The starting design was an antibody Fv lying against a STAS-like domain-containing protein from Lactobacillales.

Starting design: VH: QVQLVQSGAEVKKPGSSVKVSCKASGGDIDYWSISWVRQAPGQGLEWMGWIMRIIDMTNYAQKFQGRVIITADESSNTAYMELNSLKSEDTAVYYCAKDLDDFEEFLGRHSNELFDIWGQGTMVTVSS VL: DIVLTQTPLSLPVSLGDQASISCRSSQSLLDSDGNTLLHWYLQKPGQSPKLLIYKVSNRASGVPDRFSGSGSGTDFTLKISRVEAEDLGVYFCSQNLQNPPYTFGAGTKLELK

Target: MVKISIMKELKSFSTNDDGDILFEILKKNLDDGNKVVVSFEGIHGLNSSFVNSAFIQLLDLYSFDFIKQNIGFESTNKQINKLILSRFAFETSKCTV

The two are predicted to dock like this:
């Protein structure tokens, strides 16, 4: 299991480009066969641009079940939880048609 | 209707670990936020942490960070709380509870009403 | 951490009395959706807590209308218009605002004189 701290790994976490940096880190670890935990310590809110690029983009490469079993989210708050969850729920409900 | 049923009372020695189970019925814990709250004898309620299973989201109170592990198993519809390096101060009744926030509707699954569900509590006694 | 201060800590009553319990928050409990996330629980002896009032003033299912909640800003009140024997126990206010930890008041023991 590999722990990735957003505050330690990224200089900022507000744009699609910022999200793409985290996405590549996640992809590399997942392709190497590691489970990953993403820490949100020190982060009090995120926007959809970052979440879409960092996490939702993973659906292009992996099933939702794989993401659920291999990525954990630690030290979140209610805003972060709702944003990540709503984005995954929206994309996966569209995929189940 | 919906119930949370916890594992039975435990007596533990200092330095050991305890794992309390919380089995849900009448609902799907994948779509719930489950909190763990403890109550020392004659004292108030202390929130320990929570889990949202569908995305494996967890958060722990700072006091318990590094000692508590909250997990859930979809196949058995059961949440777990493990507390390590037990001390006499950890003697308490441990509750699991469904949080008031209902993510089922948010995830496109219709839920009836806001509801409050607590497990019956699990007494954990830490003594030598 | 958000501190919830309850007063009184013990409230002796006679059956039929009106009871009033105060909870003060160290900060606003207003969330981004416009809800105030202050809740009230009753814990009877040997039982788990049960929700009475959520979001300041909304009675949970099955809760008698003799229970009412009110408040604004950081000051909140639970009232019982006529205390019955089944109302005895410890009352807690709680908050589950955006940033954990969720916290509870120390409790108010409603007991017979």
């Amino acid at each position: 299991m590999v722990k990735i701290s957003i505050m330690k790994e990224l200089k900022s976490f507000s744009t699609n480009d910022d999200g793409d940096i985290l996405f590549e880190i996640l992809k590399k670890n997942l392709d190497d066969g590691n489970k990953v935990v993403v820490s949100f310590e020190g982060i009090h809110g995120l926007n959809s641009s970052f979440v879409n690029s960092a996490f939702i983009q993973l659906l292009d490469l992996y099933s939702f079940d794989f993401i659920k079993q291999n990525i954990g989210f630690e030290s979140t708050n209610k805003q972060i939880n709702k944003l990540i969850l709503s984005r995954f729920a929206f994309e996966t409900s569209k995929c189940t048609v | 209707q919906v119930q949370l049923v916890q594992s039975g009372a435990e007596v533990k020695k200092p330095g050991s670990s305890v794992k309390v189970s919380c089995k849900a019925s009448g609902g799907d814990i994948d779509y719930w936020s489950i909190s763990w709250v403890r109550q020392a004898p004659g004292q108030g309620l202390e929130w320990m942490g929570w889990i949202m299973r569908i995305i494996d989201m967890t958060n722990y109170a700072q006091k318990f960070q590094g000692r508590v592990i909250i997990t859930a198993d979809e196949s058995s519809n059961t949440a777990y709380m493990e507390l390590n390096s037990l001390k006499s101060e950890d003697t308490a009744v441990y509750y699991c509870a469904k949080d008031l926030d209902d993510f089922e509707e948010f995830l496109g699954r219709h839920s009836n009403e806001l509801f409050d569900i607590w497990g019956q509590g699990t007494m954990v006694t830490v003594s030598s | 951490d958000i501190v919830l201060t309850q007063t009184p800590l013990s409230l002796p009553v006679s059956l039929g009395d009106q009871a009033s319990i105060s909870c003060r928050s160290s900060q606003s409990l207003l969330d981004s959706d416009g809800n105030t996330l202050l809740h009230w629980y009753l814990q009877k002896p040997g039982q788990s807590p049960k929700l009475l009032i959520y979001k300041v003033s909304n009675r949970a299912s099955g809760v008698p209308d003799r229970f009412s909640g009110s408040g604004s800003g950081t000051d909140f009140t639970l009232k019982i218009s006529r205390v019955e024997a089944e109302d005895l126990g410890v009352y807690f206010c709680s908050q589950n605002l955006q940033n954990p930890p969720y916290t509870f008041g120390a409790g108010t023991k409603l007991e017979l004189k």

All structures and outcomes here were computed, not measured. Residues are numbered sequentially along each chain.

In CDR-H2, VH Asp56 and Thr58 formed backbone hydrogen bonds along the target's strand edge around Phe73, while VH Ile55 and Met57 rested on adjoining hydrophobic residues. CDR-H3 covered the target helix at Lys82, Leu85 and Ser86. VL added mostly polar contacts around target Asn77, Lys78 and Lys82. This Fv was the initial working design.

## Mutant 1

VH Met57Leu and Phe103Val altered a methionine touching target Phe73, Asn81 and Ile84, and a ring touching target Lys82 and Leu85. Introduced together, they compromised predicted affinity. No reliable pose emerged, but the shorter, branched side chains may have fitted the helix less well.

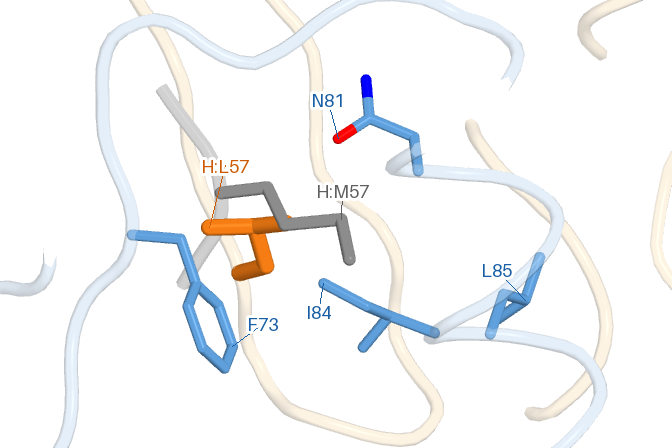
VH Met57Leu, with the old side chain gray, the new one orange, and target Phe73, Asn81, Ile84 and Leu85 blue. In every panel, a dashed line is a polar contact in that particular model; a bond that most other predictions lack is treated as absent in the text.

## Mutant 2

VH Met57Phe changed the same methionine, and VH Thr58Ser a residue whose backbone bonded to target Phe73 and Ser75. Computed affinity turned out far lower. The binder's placement was uncertain. A rigid ring may have crowded the strand pairing, and serine favors extended backbone less than threonine does.

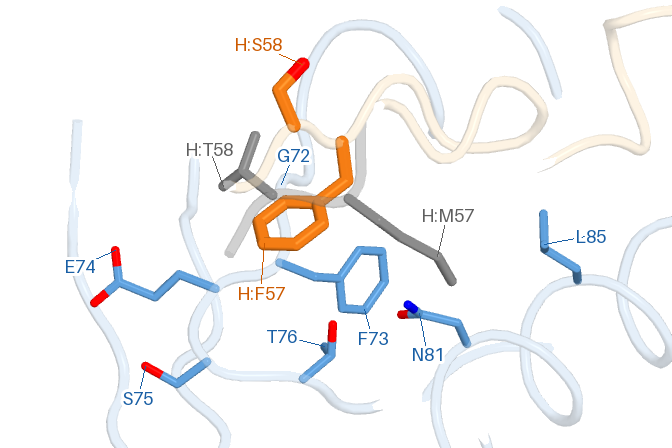
VH Met57Phe and Thr58Ser with target Phe73, Ser75 and Asn81.

## Mutant 3

VH Met57Lys and Phe106Lys replaced the methionine beside target Ile84 and a ring on target Ser86. This mutant was expected to bind far less avidly than the working design. Its contacts could not be assigned, though burying charge at either site was plausibly costly.

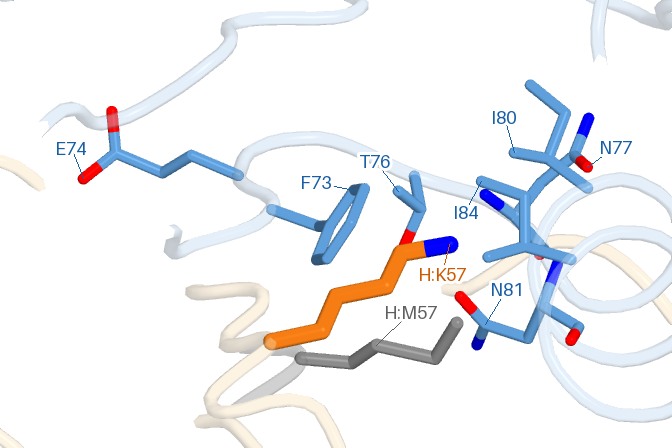
VH Met57Lys, overlaid on the earlier pose, with target Phe73, Asn81 and Ile84.

## Mutant 4

VH Ile55Thr changed a side chain nestled among target Phe64, Phe73, Leu85 and Phe88, while VH Thr58Asp changed the strand-pairing threonine. The prediction was a regression, without a dependable pose. Threonine probably filled the hydrophobic patch poorly, and aspartate may have been repelled by target Glu74.

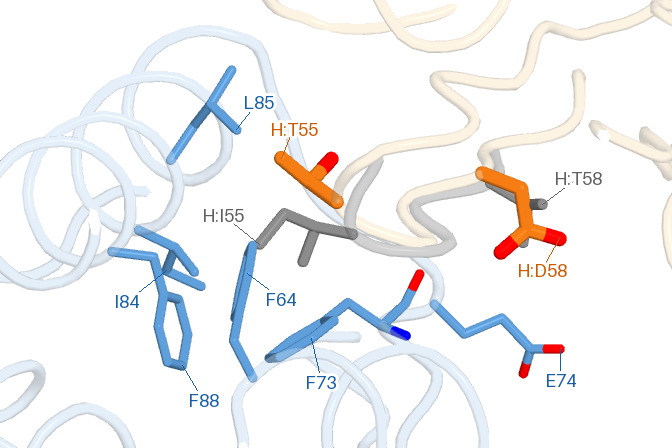
VH Ile55Thr and Thr58Asp, overlaid on the earlier pose, with target Phe64, Phe73, Glu74 and Phe88.

## Mutant 5

VH Ile55Thr, in that same patch, came with VH Leu107Asp, at a residue grazing target Ala89. These substitutions reduced modelled affinity and left the pose unresolved. Lost hydrophobic packing at VH position 55 could explain both threonine mutants, although neither isolated it.

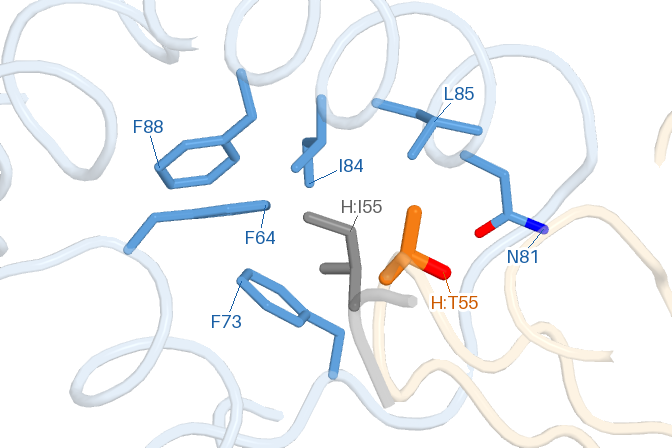
VH Ile55Thr, overlaid on the earlier pose, with target Phe64, Phe73, Leu85 and Phe88.

## Mutant 6

VL Tyr102Arg replaced a CDR-L3 ring that only brushed target Lys78. Predicted affinity came out far lower. No trustworthy pose showed why, but arginine may have repelled the lysine, or the ring may have supported the loop.

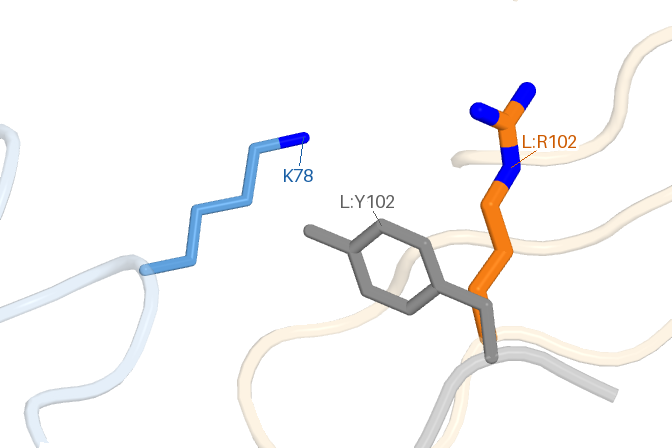
VL Tyr102Arg with target Lys78.

## Mutant 7

VH Asn59Asp altered an amide that lay against target Ser75 and bonded to the backbone of target Thr76. VH Leu107Ile accompanied it near target Ala89. The mutant was predicted to bind less avidly than the working design. Its geometry was uncertain, but aspartate lacks the amide's hydrogen-bond donor, which may have mattered.

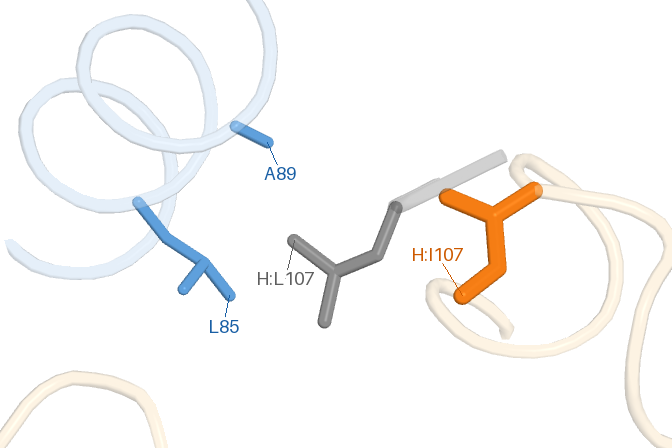
VH Leu107Ile, overlaid on the earlier pose, with target Leu85 and Ala89.

## Mutant 8

VH Ile55Arg changed the residue in the target's phenylalanine-rich patch, and VL Asn99Leu changed a hydrogen-bond partner of target Asn77. The computed result was a large step back, with no settled pose. Either mismatch could have been responsible: a charge in a hydrophobic site, or a hydrocarbon in a polar one.

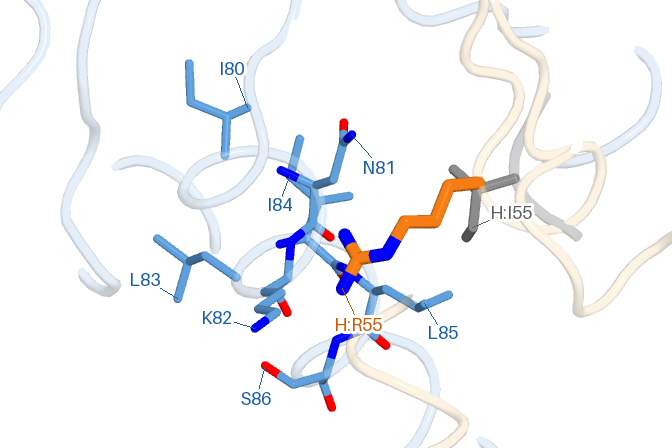
VH Ile55Arg, overlaid on the earlier pose, with target Asn81, Ile84 and Leu85.

## Mutant 9

VH Asp56Trp replaced a residue resting on target Gly72 and backbone-bonded to target Phe73. VH Phe103Trp enlarged the ring on target Lys82 and Leu85. Together they improved predicted affinity, and this mutant replaced the starting Fv as the working design.

VH Trp56 kept the aspartate's contacts, while VH Trp103 additionally reached target Asn81. VH Gln65 gained a hydrogen bond to target Glu74, and VL Gln98 lost its packing against target Gln79. The larger rings probably covered more surface, though neither could be credited alone.

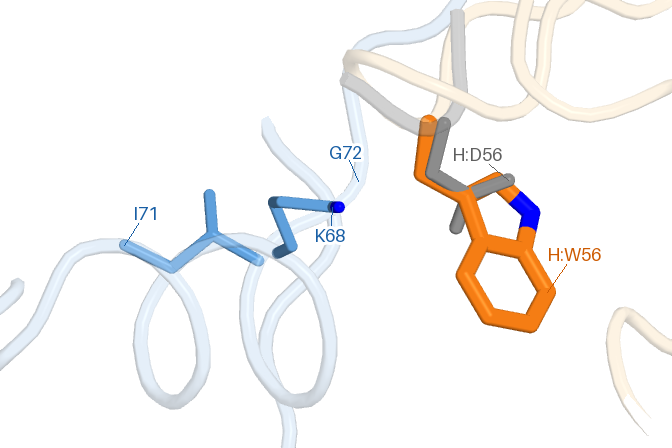
VH Asp56Trp with target Lys68, Ile71 and Gly72.

## Mutant 10

VH Trp56Asp restored the aspartate beside target Gly72 and Phe73, and VH Met57Phe again replaced the methionine against target Phe73, Asn81 and Ile84. Modelled affinity proved far lower, and the binder could not be placed reliably. The reversion may have contributed, but every mutant lacking VH Met57 had fared worse, suggesting a preference for its flexible, unbranched side chain.

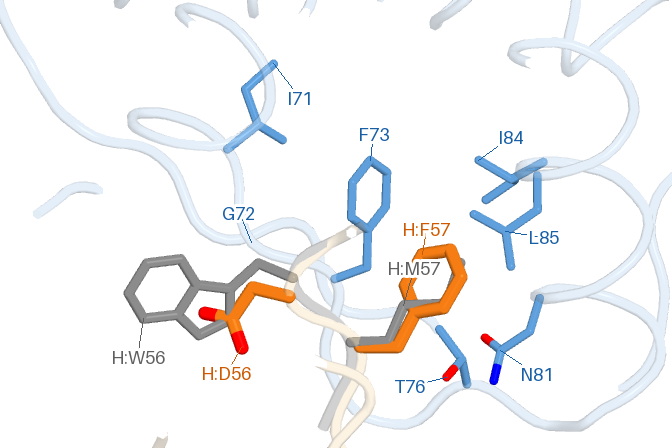
VH Trp56Asp and Met57Phe with target Gly72, Phe73 and Asn81.

## Mutant 11

VH Asp101Glu lengthened a CDR-H3 side chain that formed a salt bridge with target Lys78. The mutant was expected to bind about as avidly as the working design and was not kept. The bridge persisted, and VH Trp56 picked up a contact with target Val37. The flexible lysine apparently accommodated either acid.

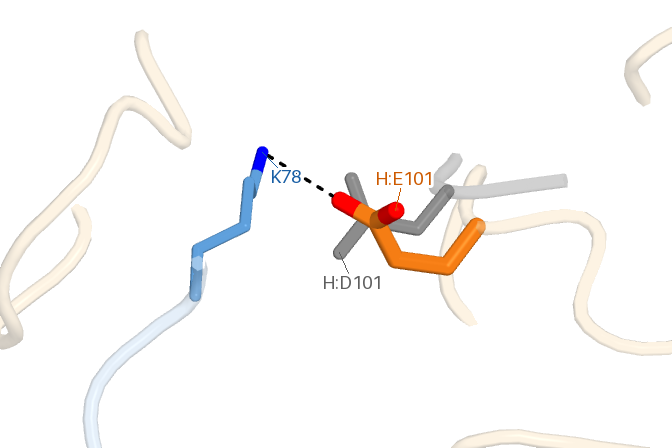
VH Asp101Glu with target Lys78.

## Mutant 12

VH Phe106Tyr added a hydroxyl to a ring now touching target Lys82 and Ser86. VL Pro100Ser replaced a proline in marginal contact with target Thr76. The prediction was a severe regression, with no credible pose. The hydroxyl may have been hard to bury, or serine may have loosened CDR-L3.

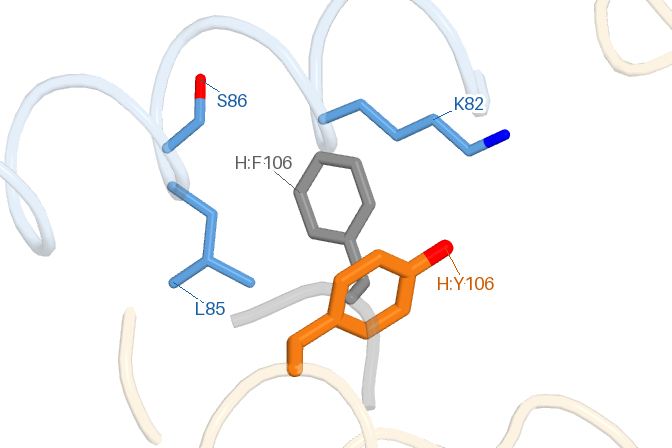
VH Phe106Tyr, overlaid on the earlier pose, with target Lys82, Leu85 and Ser86.

## Mutant 13

VL Asp33Pro replaced a salt-bridge partner of target Lys82, and VL Tyr102Phe changed the ring skimming target Lys78. In combination, they weakened predicted affinity.

VL Phe102 packed against target Lys78, but VL Pro33 made no stable target contact. VH Asp102 took up a bridge to target Lys82, while VH Gln65 lost its bond to target Glu74 and VL Gln98 its packing against target Asn77. The replacement bridge perhaps failed to offset these losses.

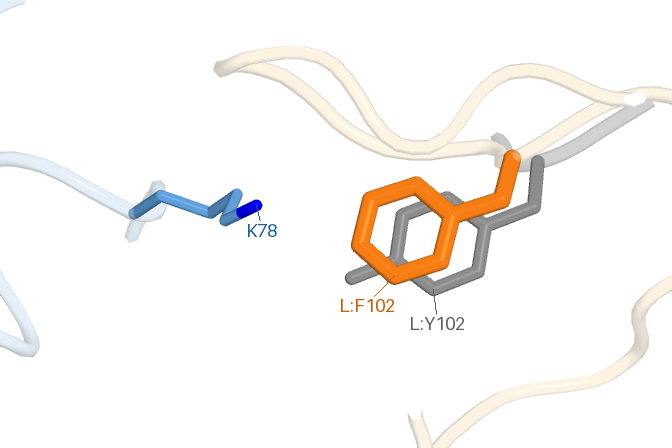
VL Tyr102Phe with target Lys78.

## Mutant 14

VH Met52Leu changed a side chain lying on target Leu85, and VL Leu37Tyr one that scarcely reached target Lys78. Computed affinity turned out higher, and both substitutions joined the working design.

VH Leu52 still met target Leu85, and VL Tyr37 only grazed target Lys78 and Lys82. Nearby, the VL Leu97 backbone gained a hydrogen bond to target Lys78, and VL Gln98 traded packing against target Asn77 for a bond to the target Gln79 backbone. The benefit may have come indirectly, through a resettled CDR-L3, but the substitutions were not tried separately.

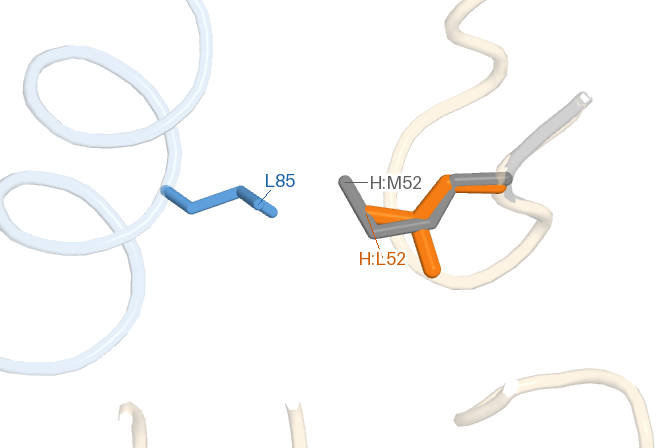
VH Met52Leu with target Leu85.

## Mutant 15

VH Arg53Pro replaced a CDR-H2 arginine in glancing contact with target Lys68. The mutant was predicted to bind more avidly than the working design and was carried forward.

Proline itself hardly touched that lysine, but VH Asp30 and the framework residue VH Glu74 both gained salt bridges to it. VH Met57 lost contact with target Phe73, and VL Leu97 lost its bond to target Lys78. Removing a positive charge probably let target Lys68 approach the acids, and proline may also have stiffened the loop.

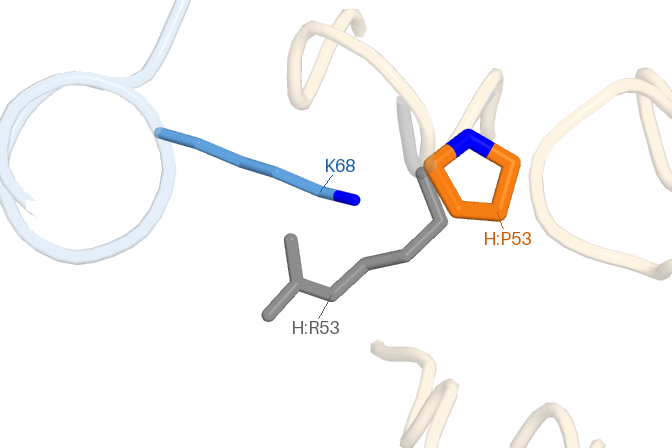
VH Arg53Pro with target Lys68.

## The resulting interface

Mutant 15 was the best design overall, carrying VH Met52Leu, Arg53Pro, Asp56Trp and Phe103Trp with VL Leu37Tyr. Its predicted binding was far better than that of the starting design, although confidence in the modelled interface was moderate.

Final design: VH: QVQLVQSGAEVKKPGSSVKVSCKASGGDIDYWSISWVRQAPGQGLEWMGWILPIIWMTNYAQKFQGRVIITADESSNTAYMELNSLKSEDTAVYYCAKDLDDWEEFLGRHSNELFDIWGQGTMVTVSS VL: DIVLTQTPLSLPVSLGDQASISCRSSQSLLDSDGNTYLHWYLQKPGQSPKLLIYKVSNRASGVPDRFSGSGSGTDFTLKISRVEAEDLGVYFCSQNLQNPPYTFGAGTKLELK

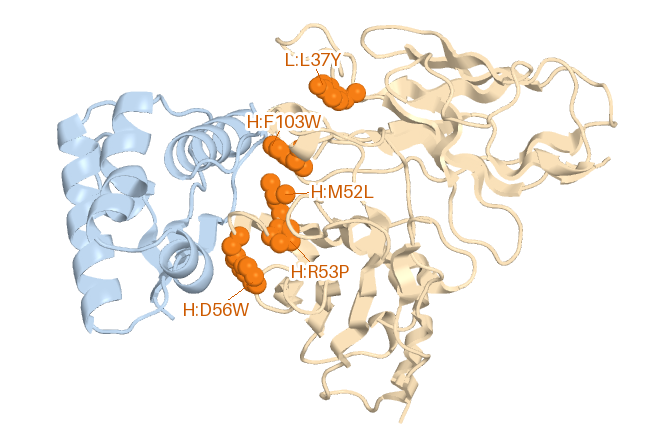
The final complex, with the target pale blue, the binder pale orange, and side chains that differ from the start as orange spheres.

The predictions favored a binder that paired the backbone of VH positions 56 and 58 with target Phe73 and Ser75, flanked by hydrophobic side chains: VH Ile55 in the phenylalanine-rich patch and flexible VH Met57 against the helix. They favored tryptophans at VH 56 and 103 as a pair, and likewise VH Leu52 with VL Tyr37, while retaining VH Thr58 and Phe106 and VL Pro100.

Around this core, they favored amides at VH 59 and VL 98 and 99 for hydrogen bonding along target Thr76 to Gln79, and acids facing the target's lysines: VH Asp30 and Glu74 for Lys68, either acid at VH 101 for Lys78, and probably VL Asp33 for Lys82. The clearest feature to avoid was arginine beside those lysines, as single substitutions at VH 53 and VL 102 indicated. Paired substitutions also argued, less directly, against polar or charged residues at VH 55 and 106, and against replacing VH Met57.